Engineer: The target is a gamma carbonic anhydrase family protein from Gammaproteobacteria.

Target sequence: MSIRSFQQHTPKLGARVFVDPTAVVLGDVEIGEDSSVWPLTVIRCTLGSRILVGMGSIVMDGAVVEDEVIIAAGSLVPPGKRLESGYLYVGSPVKQARPLTDKERSFFAYTAGNYVRLKDGHLAEQG

Starting minibinder sequence: SEERLRERLRELIQRLRRIFLARGSSPREVESFVRRMEEIVERSSPERLEILIPELEFTIEIIAEELQ

Analyst: All structures and binding effects here are model predictions, not experimental findings.

Engineer: What does E38R/E55M do to the starting binder?

Analyst: Predicted affinity rises, and this becomes the working design. Binder position 38, in helix 2, makes no lasting target contact as either residue. Position 55, in helix 3, lies against the target's Trp38 before and after. Uncharged methionine plausibly suits that aromatic surface better than glutamate, though the two mutations are not tested separately.

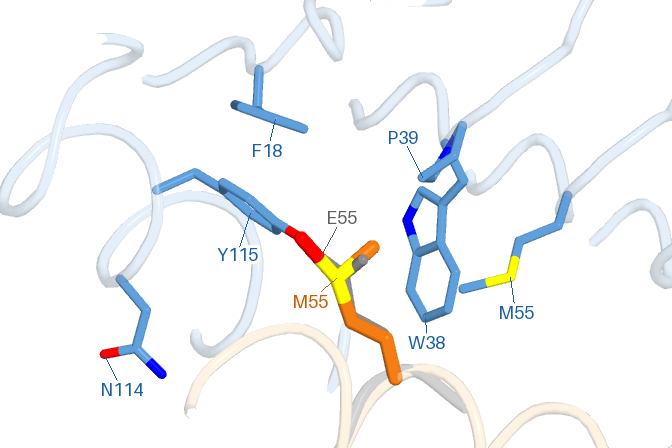
E55M near the target's Trp38 and Pro39, with the old side chain gray, the new one orange and target residues blue. Here and below, any dashes link polar atoms that lie close in one sampled model; the description keeps to bonds found in a majority of the models.

Engineer: With those carried forward, what about F20Y/I40V?

Analyst: Predicted binding is much weaker. In helix 1, Phe20 rests against the target's Ala73 and Gly74; tyrosine hydrogen-bonds to the Ala73 backbone but gives up Gly74, and the binder's Arg23 loses its own bond to that backbone. In helix 2, the shorter valine keeps the target's Leu40 but not Thr22. The new hydrogen bond apparently cannot offset these losses.

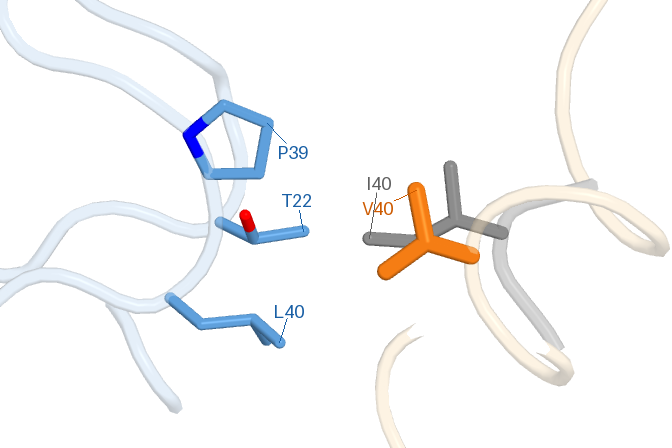
I40V beside the target's Thr22, Pro39 and Leu40.

Engineer: And F33V/R36H, both in helix 2?

Analyst: Predicted affinity falls sharply. Phe33 spans the target's Leu40, Met55 and Gly56, whereas valine only grazes Leu40. Histidine at 36 still meets Leu40 as arginine does, so losing the ring's broad nonpolar coverage is the likelier cause.

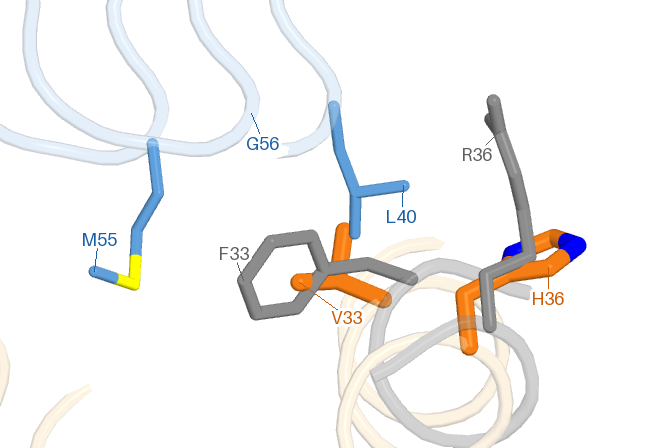
F33V and R36H with the target's Leu40, Met55 and Gly56.

Engineer: How does M37L/R48F/E65Y fare?

Analyst: It has weaker predicted binding. Leucine at 37 keeps the target's Met55 but leaves Leu40. In helix 3, Phe48 trades arginine's salt bridge to the target's Asp20 and contact with Pro21 for Leu118, while Tyr65 loses the salt bridge to the target's Arg98. Uncharged rings cannot replace those charge pairs, but the cost cannot be assigned to one mutation.

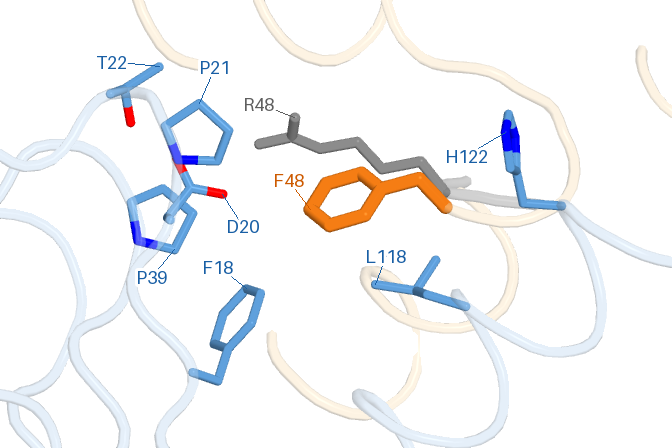
R48F among the target's Asp20, Pro21 and Leu118.

Engineer: What happens with L56F/T59Q/I63Y in helix 3?

Analyst: Predicted binding is stronger, and this is the new working design. Phe56 stays against the target's Met55. Thr59 and Ile63 only skim the target, but Gln59 settles against its Met55 and Ala73, and Tyr63 against Ala72 and Val90. Both hydrogen-bond to the Ala73 backbone. The binder's Leu16 also gains the target's Met55, and its Ile51 and Leu52 gain Trp38, although a few contacts go, including Arg23's bond to Ala73. Longer side chains with polar tips probably fill space while satisfying exposed backbone, though the credit belongs to the set.

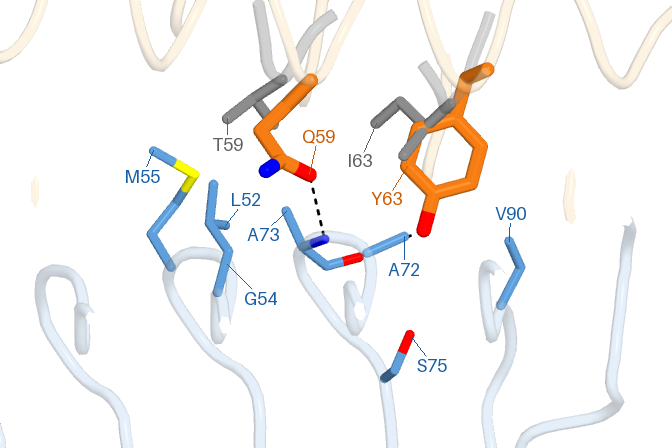
T59Q and I63Y around the target's Met55, Ala72, Ala73 and Val90.

Engineer: On that new background, what of F20M/M37L?

Analyst: There is a large fall in predicted affinity. Met20 merely brushes the target's Gly74, where phenylalanine covers Ala73 as well. Leu37 keeps the target's Leu40 and adds Met55, yet the binder's Ile51 and Leu52 lose Trp38. A flexible chain may be a poor substitute for a flat ring against this loop.

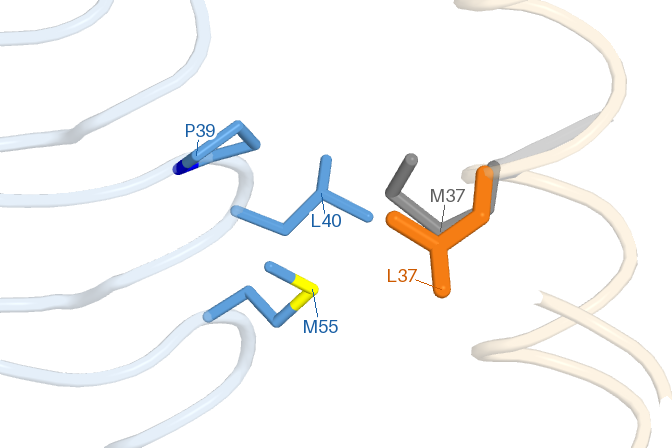
M37L next to the target's Pro39, Leu40 and Met55.

Engineer: What about S25R/F33L/P54G?

Analyst: Predicted affinity falls. Arg25, in a binder loop, adds a hydrogen bond to the target's Gly74 backbone that serine lacks. Leu33, however, holds only Leu40 and Gly56, missing the target's Met55, and glycine at 54 drops proline's contact with the target's Tyr110. Thinner nonpolar coverage at 33 is one plausible cause.

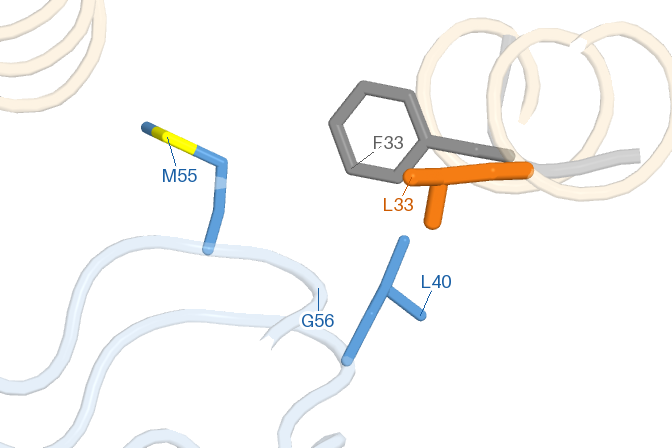
F33L facing the target's Leu40, Met55 and Gly56.

Engineer: And when the mutant is I51Q/P54G?

Analyst: Predicted binding is essentially unchanged, so the working design stays. Ile51 touches the target's Trp38, Asn114 and Leu118, and its backbone bonds to Tyr110; glutamine retains only Leu118. Gly54 is off the target. The binder's Met55 picks up the target's Phe18 and Pro39, and its Phe58 picks up Trp38, which may compensate.

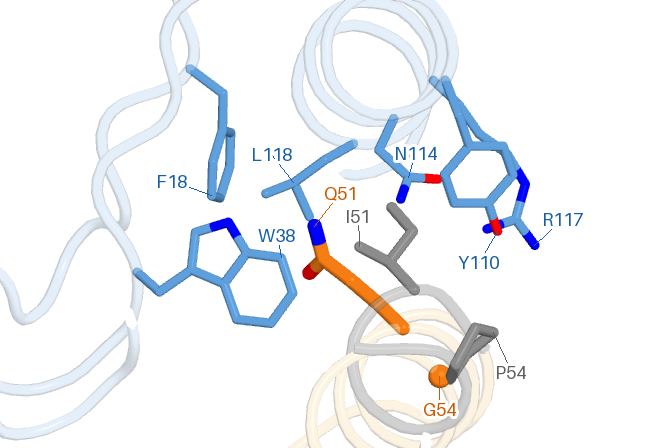
I51Q and P54G near the target's Trp38, Tyr110, Asn114 and Leu118.

Engineer: Does L9A/E61D change anything?

Analyst: Predicted affinity holds about level. Binder position 9, in helix 1, is away from the target either way. The shorter aspartate at 61 loses glutamate's salt bridge to the target's Lys103, suggesting that this pair contributes little.

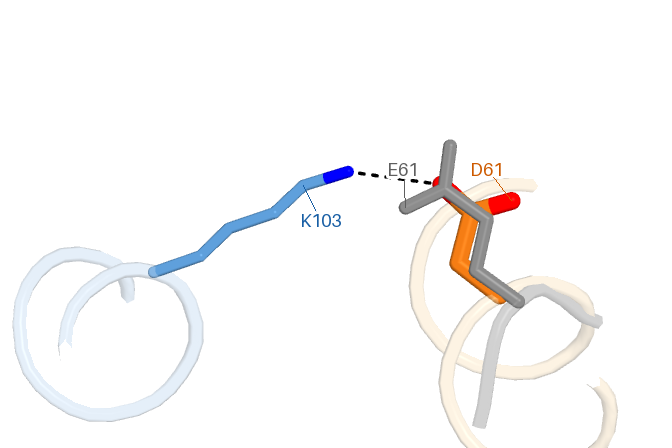
E61D and the target's Lys103.

Engineer: How about S45N/Y63L/E65Y?

Analyst: Predicted binding stays much the same. Asn45, in a binder loop, only grazes the target. Leu63 keeps the target's Ala72 but loses Val90 and the Ala73 hydrogen bond. Tyr65 gives up the Arg98 salt bridge while removing a negative charge near the target's Glu104, effects that may cancel. The binder's Glu47 and Glu66 gain contacts with Arg117 and Leu88, respectively. Tyr63 looks replaceable, at least in this company.

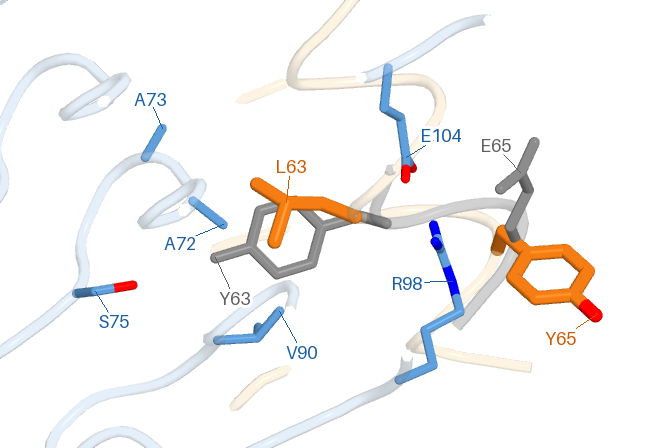
Y63L and E65Y with the target's Ala72, Ala73, Val90, Arg98 and Glu104.

Engineer: What comes of L16Y/F58N?

Analyst: Predicted affinity drops steeply. Phe58, in helix 3, sits among the target's Leu52, Ile70, Glu104 and Phe107, and small, polar asparagine retains only Phe107. Tyr16 makes just glancing contact where leucine rests on the target's Met55, and the binder's Phe20 loses Gly74. Vacating the largely hydrophobic site at 58 is probably costly, though position 16 may share the blame.

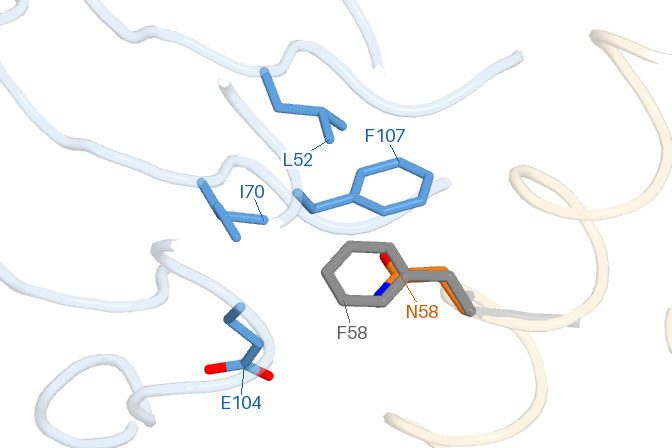
F58N amid the target's Leu52, Ile70, Glu104 and Phe107.

Engineer: And L9A paired with P54G?

Analyst: There is no real shift in predicted binding. Ala9 remains clear of the target, and Gly54 leaves the target's Tyr110, just brushing Phe107. Proline's contact seems dispensable, which points toward F33L as the liability in S25R/F33L/P54G.

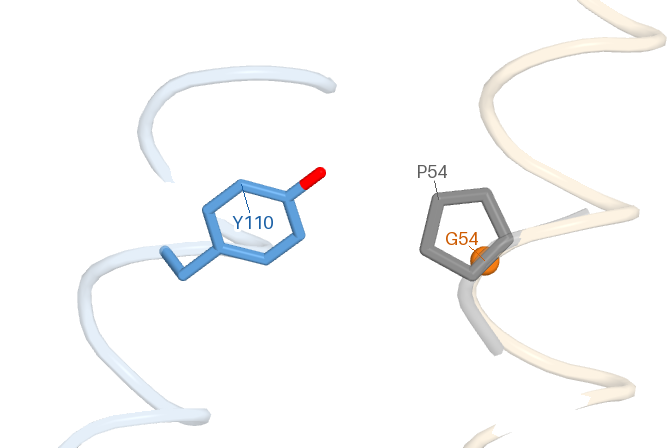
P54G beside the target's Tyr110.

Engineer: What does L16A/R48W give?

Analyst: Far weaker predicted binding. Alanine at 16 no longer reaches the target's Met55. Trp48 lies against the target's Phe18 and Leu118 but forfeits the Asp20 salt bridge, and the binder's Ile51 and Pro54 both lose Tyr110. The added aromatic contact apparently does not make up for what disappears.

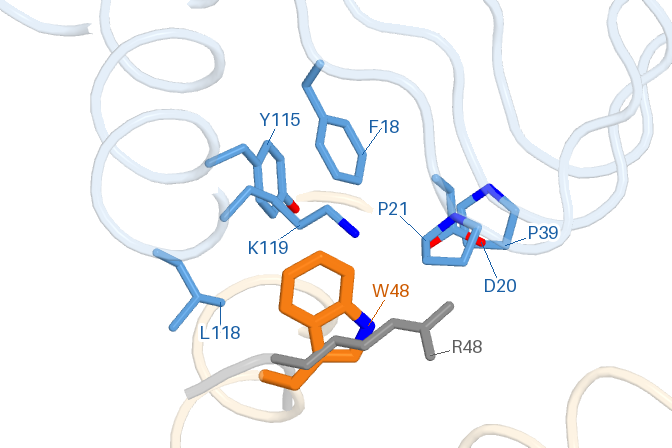
R48W near the target's Phe18, Asp20 and Leu118.

Engineer: How does R48Y/I51Y compare?

Analyst: Predicted affinity goes down. Tyr48 touches the target's Phe18 and hydrogen-bonds to Asp20, but without arginine's complementary charge. Tyr51 meets the target's Tyr115 and Leu118, losing Trp38, Asn114 and the backbone bond to Tyr110. Since glutamine at 51 sheds those same contacts without an overall penalty, the lost charge or the extra bulk is more suspect.

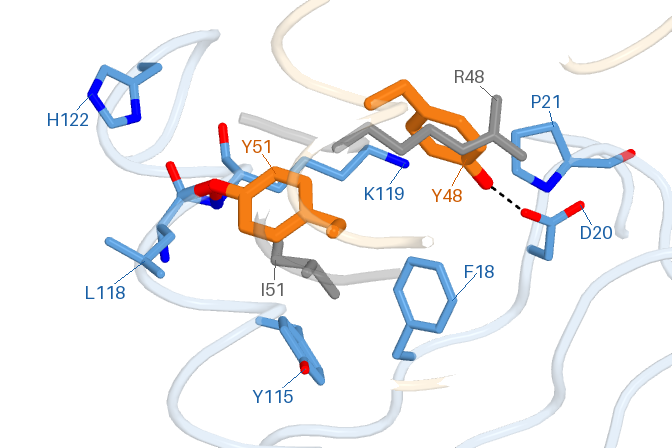
R48Y and I51Y with the target's Phe18, Asp20, Tyr115 and Leu118.

Engineer: What is the result for F33Y/R36M/E61D?

Analyst: Binding is predicted to weaken. Tyr33 keeps the target's Leu40 but loses Met55 and Gly56, while Met36 preserves arginine's Leu40 contact. Asp61 again lacks the Lys103 bridge, a loss tolerated earlier. The added hydroxyl at 33 may keep the ring from seating fully.

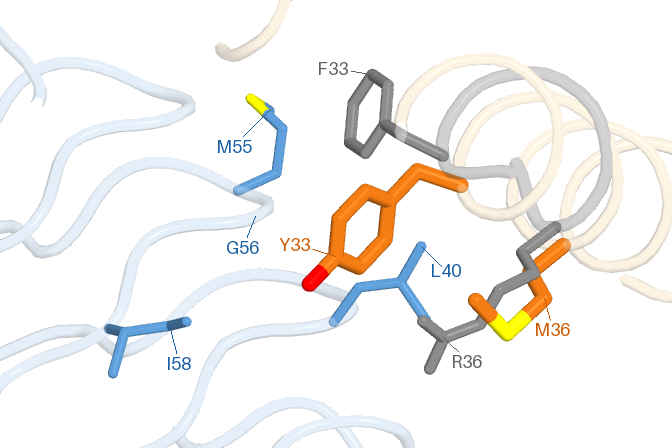
F33Y and R36M by the target's Leu40, Met55 and Gly56.

Engineer: And F20L/F33L/F58W?

Analyst: This mutant's predicted affinity is lower. Leu20 scarcely reaches the target's Ala73, and Leu33 again misses the target's Met55. Trp58 keeps phenylalanine's partners and adds Trp38, but the binder's Met55 loses the target's Leu52 and Phe107. The larger ring may crowd its neighbor, though the two leucines could explain the decline themselves.

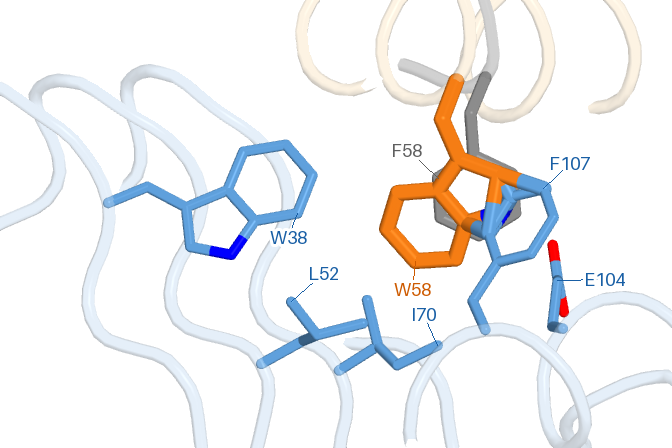
F58W among the target's Trp38, Leu52, Ile70, Glu104 and Phe107.

Engineer: What about S45I/E47Q/E61D?

Analyst: Predicted binding is about as strong as before. Neither serine nor isoleucine at 45 engages the target, Gln47 loses only a faint contact with the target's Arg117, and Asp61 once more does without Lys103. These binder positions appear peripheral.

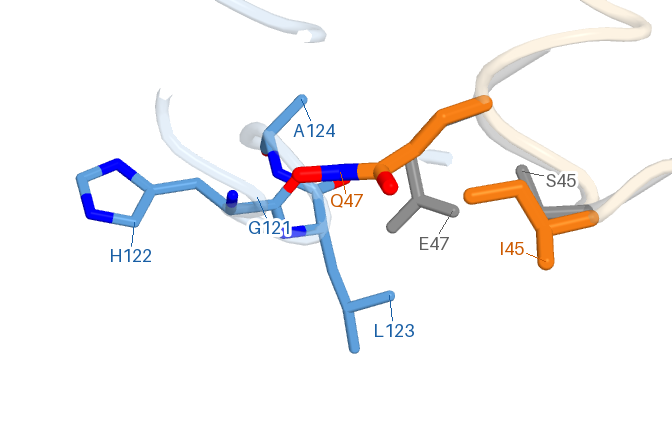
S45I and E47Q with the target's Gly121, His122, Leu123 and Ala124.

Engineer: Where does S25R/E65D land?

Analyst: Predicted affinity is effectively unmoved. Arg25 again bonds to the target's Gly74 backbone. Asp65 loses the Arg98 salt bridge yet remains near the target's negatively charged Glu104. The gain and loss may balance, or both may be minor.

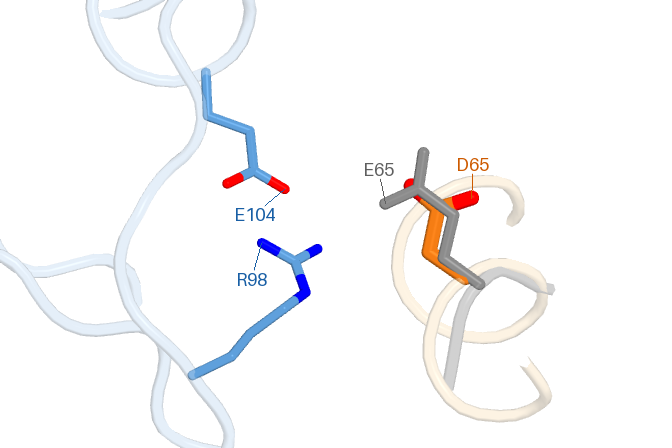
E65D with the target's Arg98 and Glu104.

Engineer: What happens with E50K/I51L/I62A?

Analyst: Predicted binding gets weaker. Lysine at 50 reverses the charge and loses the salt bridge to the target's Arg117. Leu51 keeps Asn114 and Leu118 but not Trp38 or the Tyr110 bond. Ala62 gives up the target's Leu88; its backbone bonds to Arg98, but the binder's Glu66 loses its salt bridge there. Charge reversal and reduced nonpolar contact could both contribute.

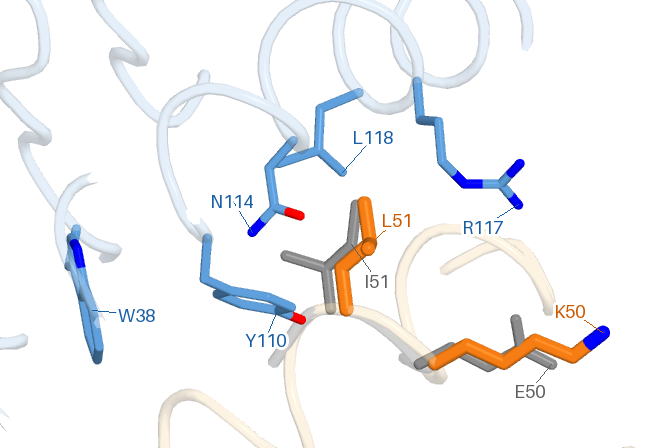
E50K and I51L near the target's Tyr110, Asn114, Arg117 and Leu118.

Engineer: Which design is best overall?

Analyst: The working design carrying E38R/E55M/L56F/T59Q/I63Y. Its predicted binding is much stronger than the starting binder's, and its interface is modelled with confidence.

Final sequence: SEERLRERLRELIQRLRRIFLARGSSPREVESFVRRMREIVERSSPERLEILIPMFEFQIEIYAEELQ

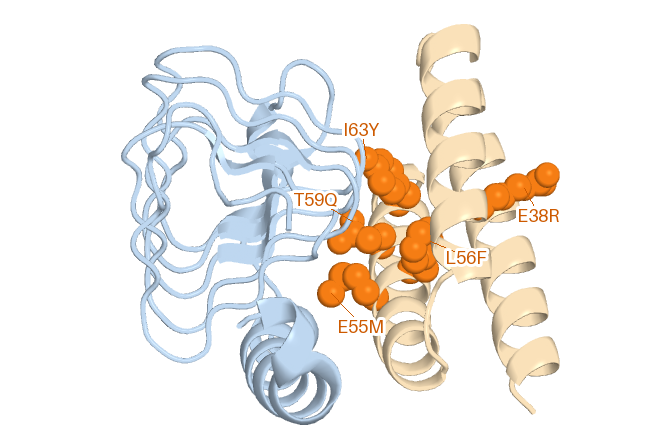
The final complex, with the target pale blue, the binder pale orange and side chains that differ from the start as orange spheres.

Engineer: So what does this target want from a binder?

Analyst: The predictions favor a broad nonpolar face built around three binder phenylalanines: Phe20 on the target's Ala73 and Gly74, Phe33 across its Leu40, Met55 and Gly56, and Phe58 among its Leu52, Ile70 and Phe107. Hydrophobic side chains at binder positions 16, 37, 40, 55, 56 and 62 complete that face. Long, polar-tipped residues at 59 and 63 reach the target's Ala73 backbone, though leucine can serve at 63. Among the charges, the predictions support keeping Arg48 opposite the target's Asp20 and, more tentatively, Glu50 opposite Arg117.

Binder positions 9, 25, 45, 47, 54, 61 and 65 appear tolerant. What to avoid is replacing the three phenylalanines, even with tyrosine at 20 or 33, swapping out Leu16, or putting an aromatic ring at 48. Every mutant containing such a change has weaker predicted binding, although each also carries other mutations.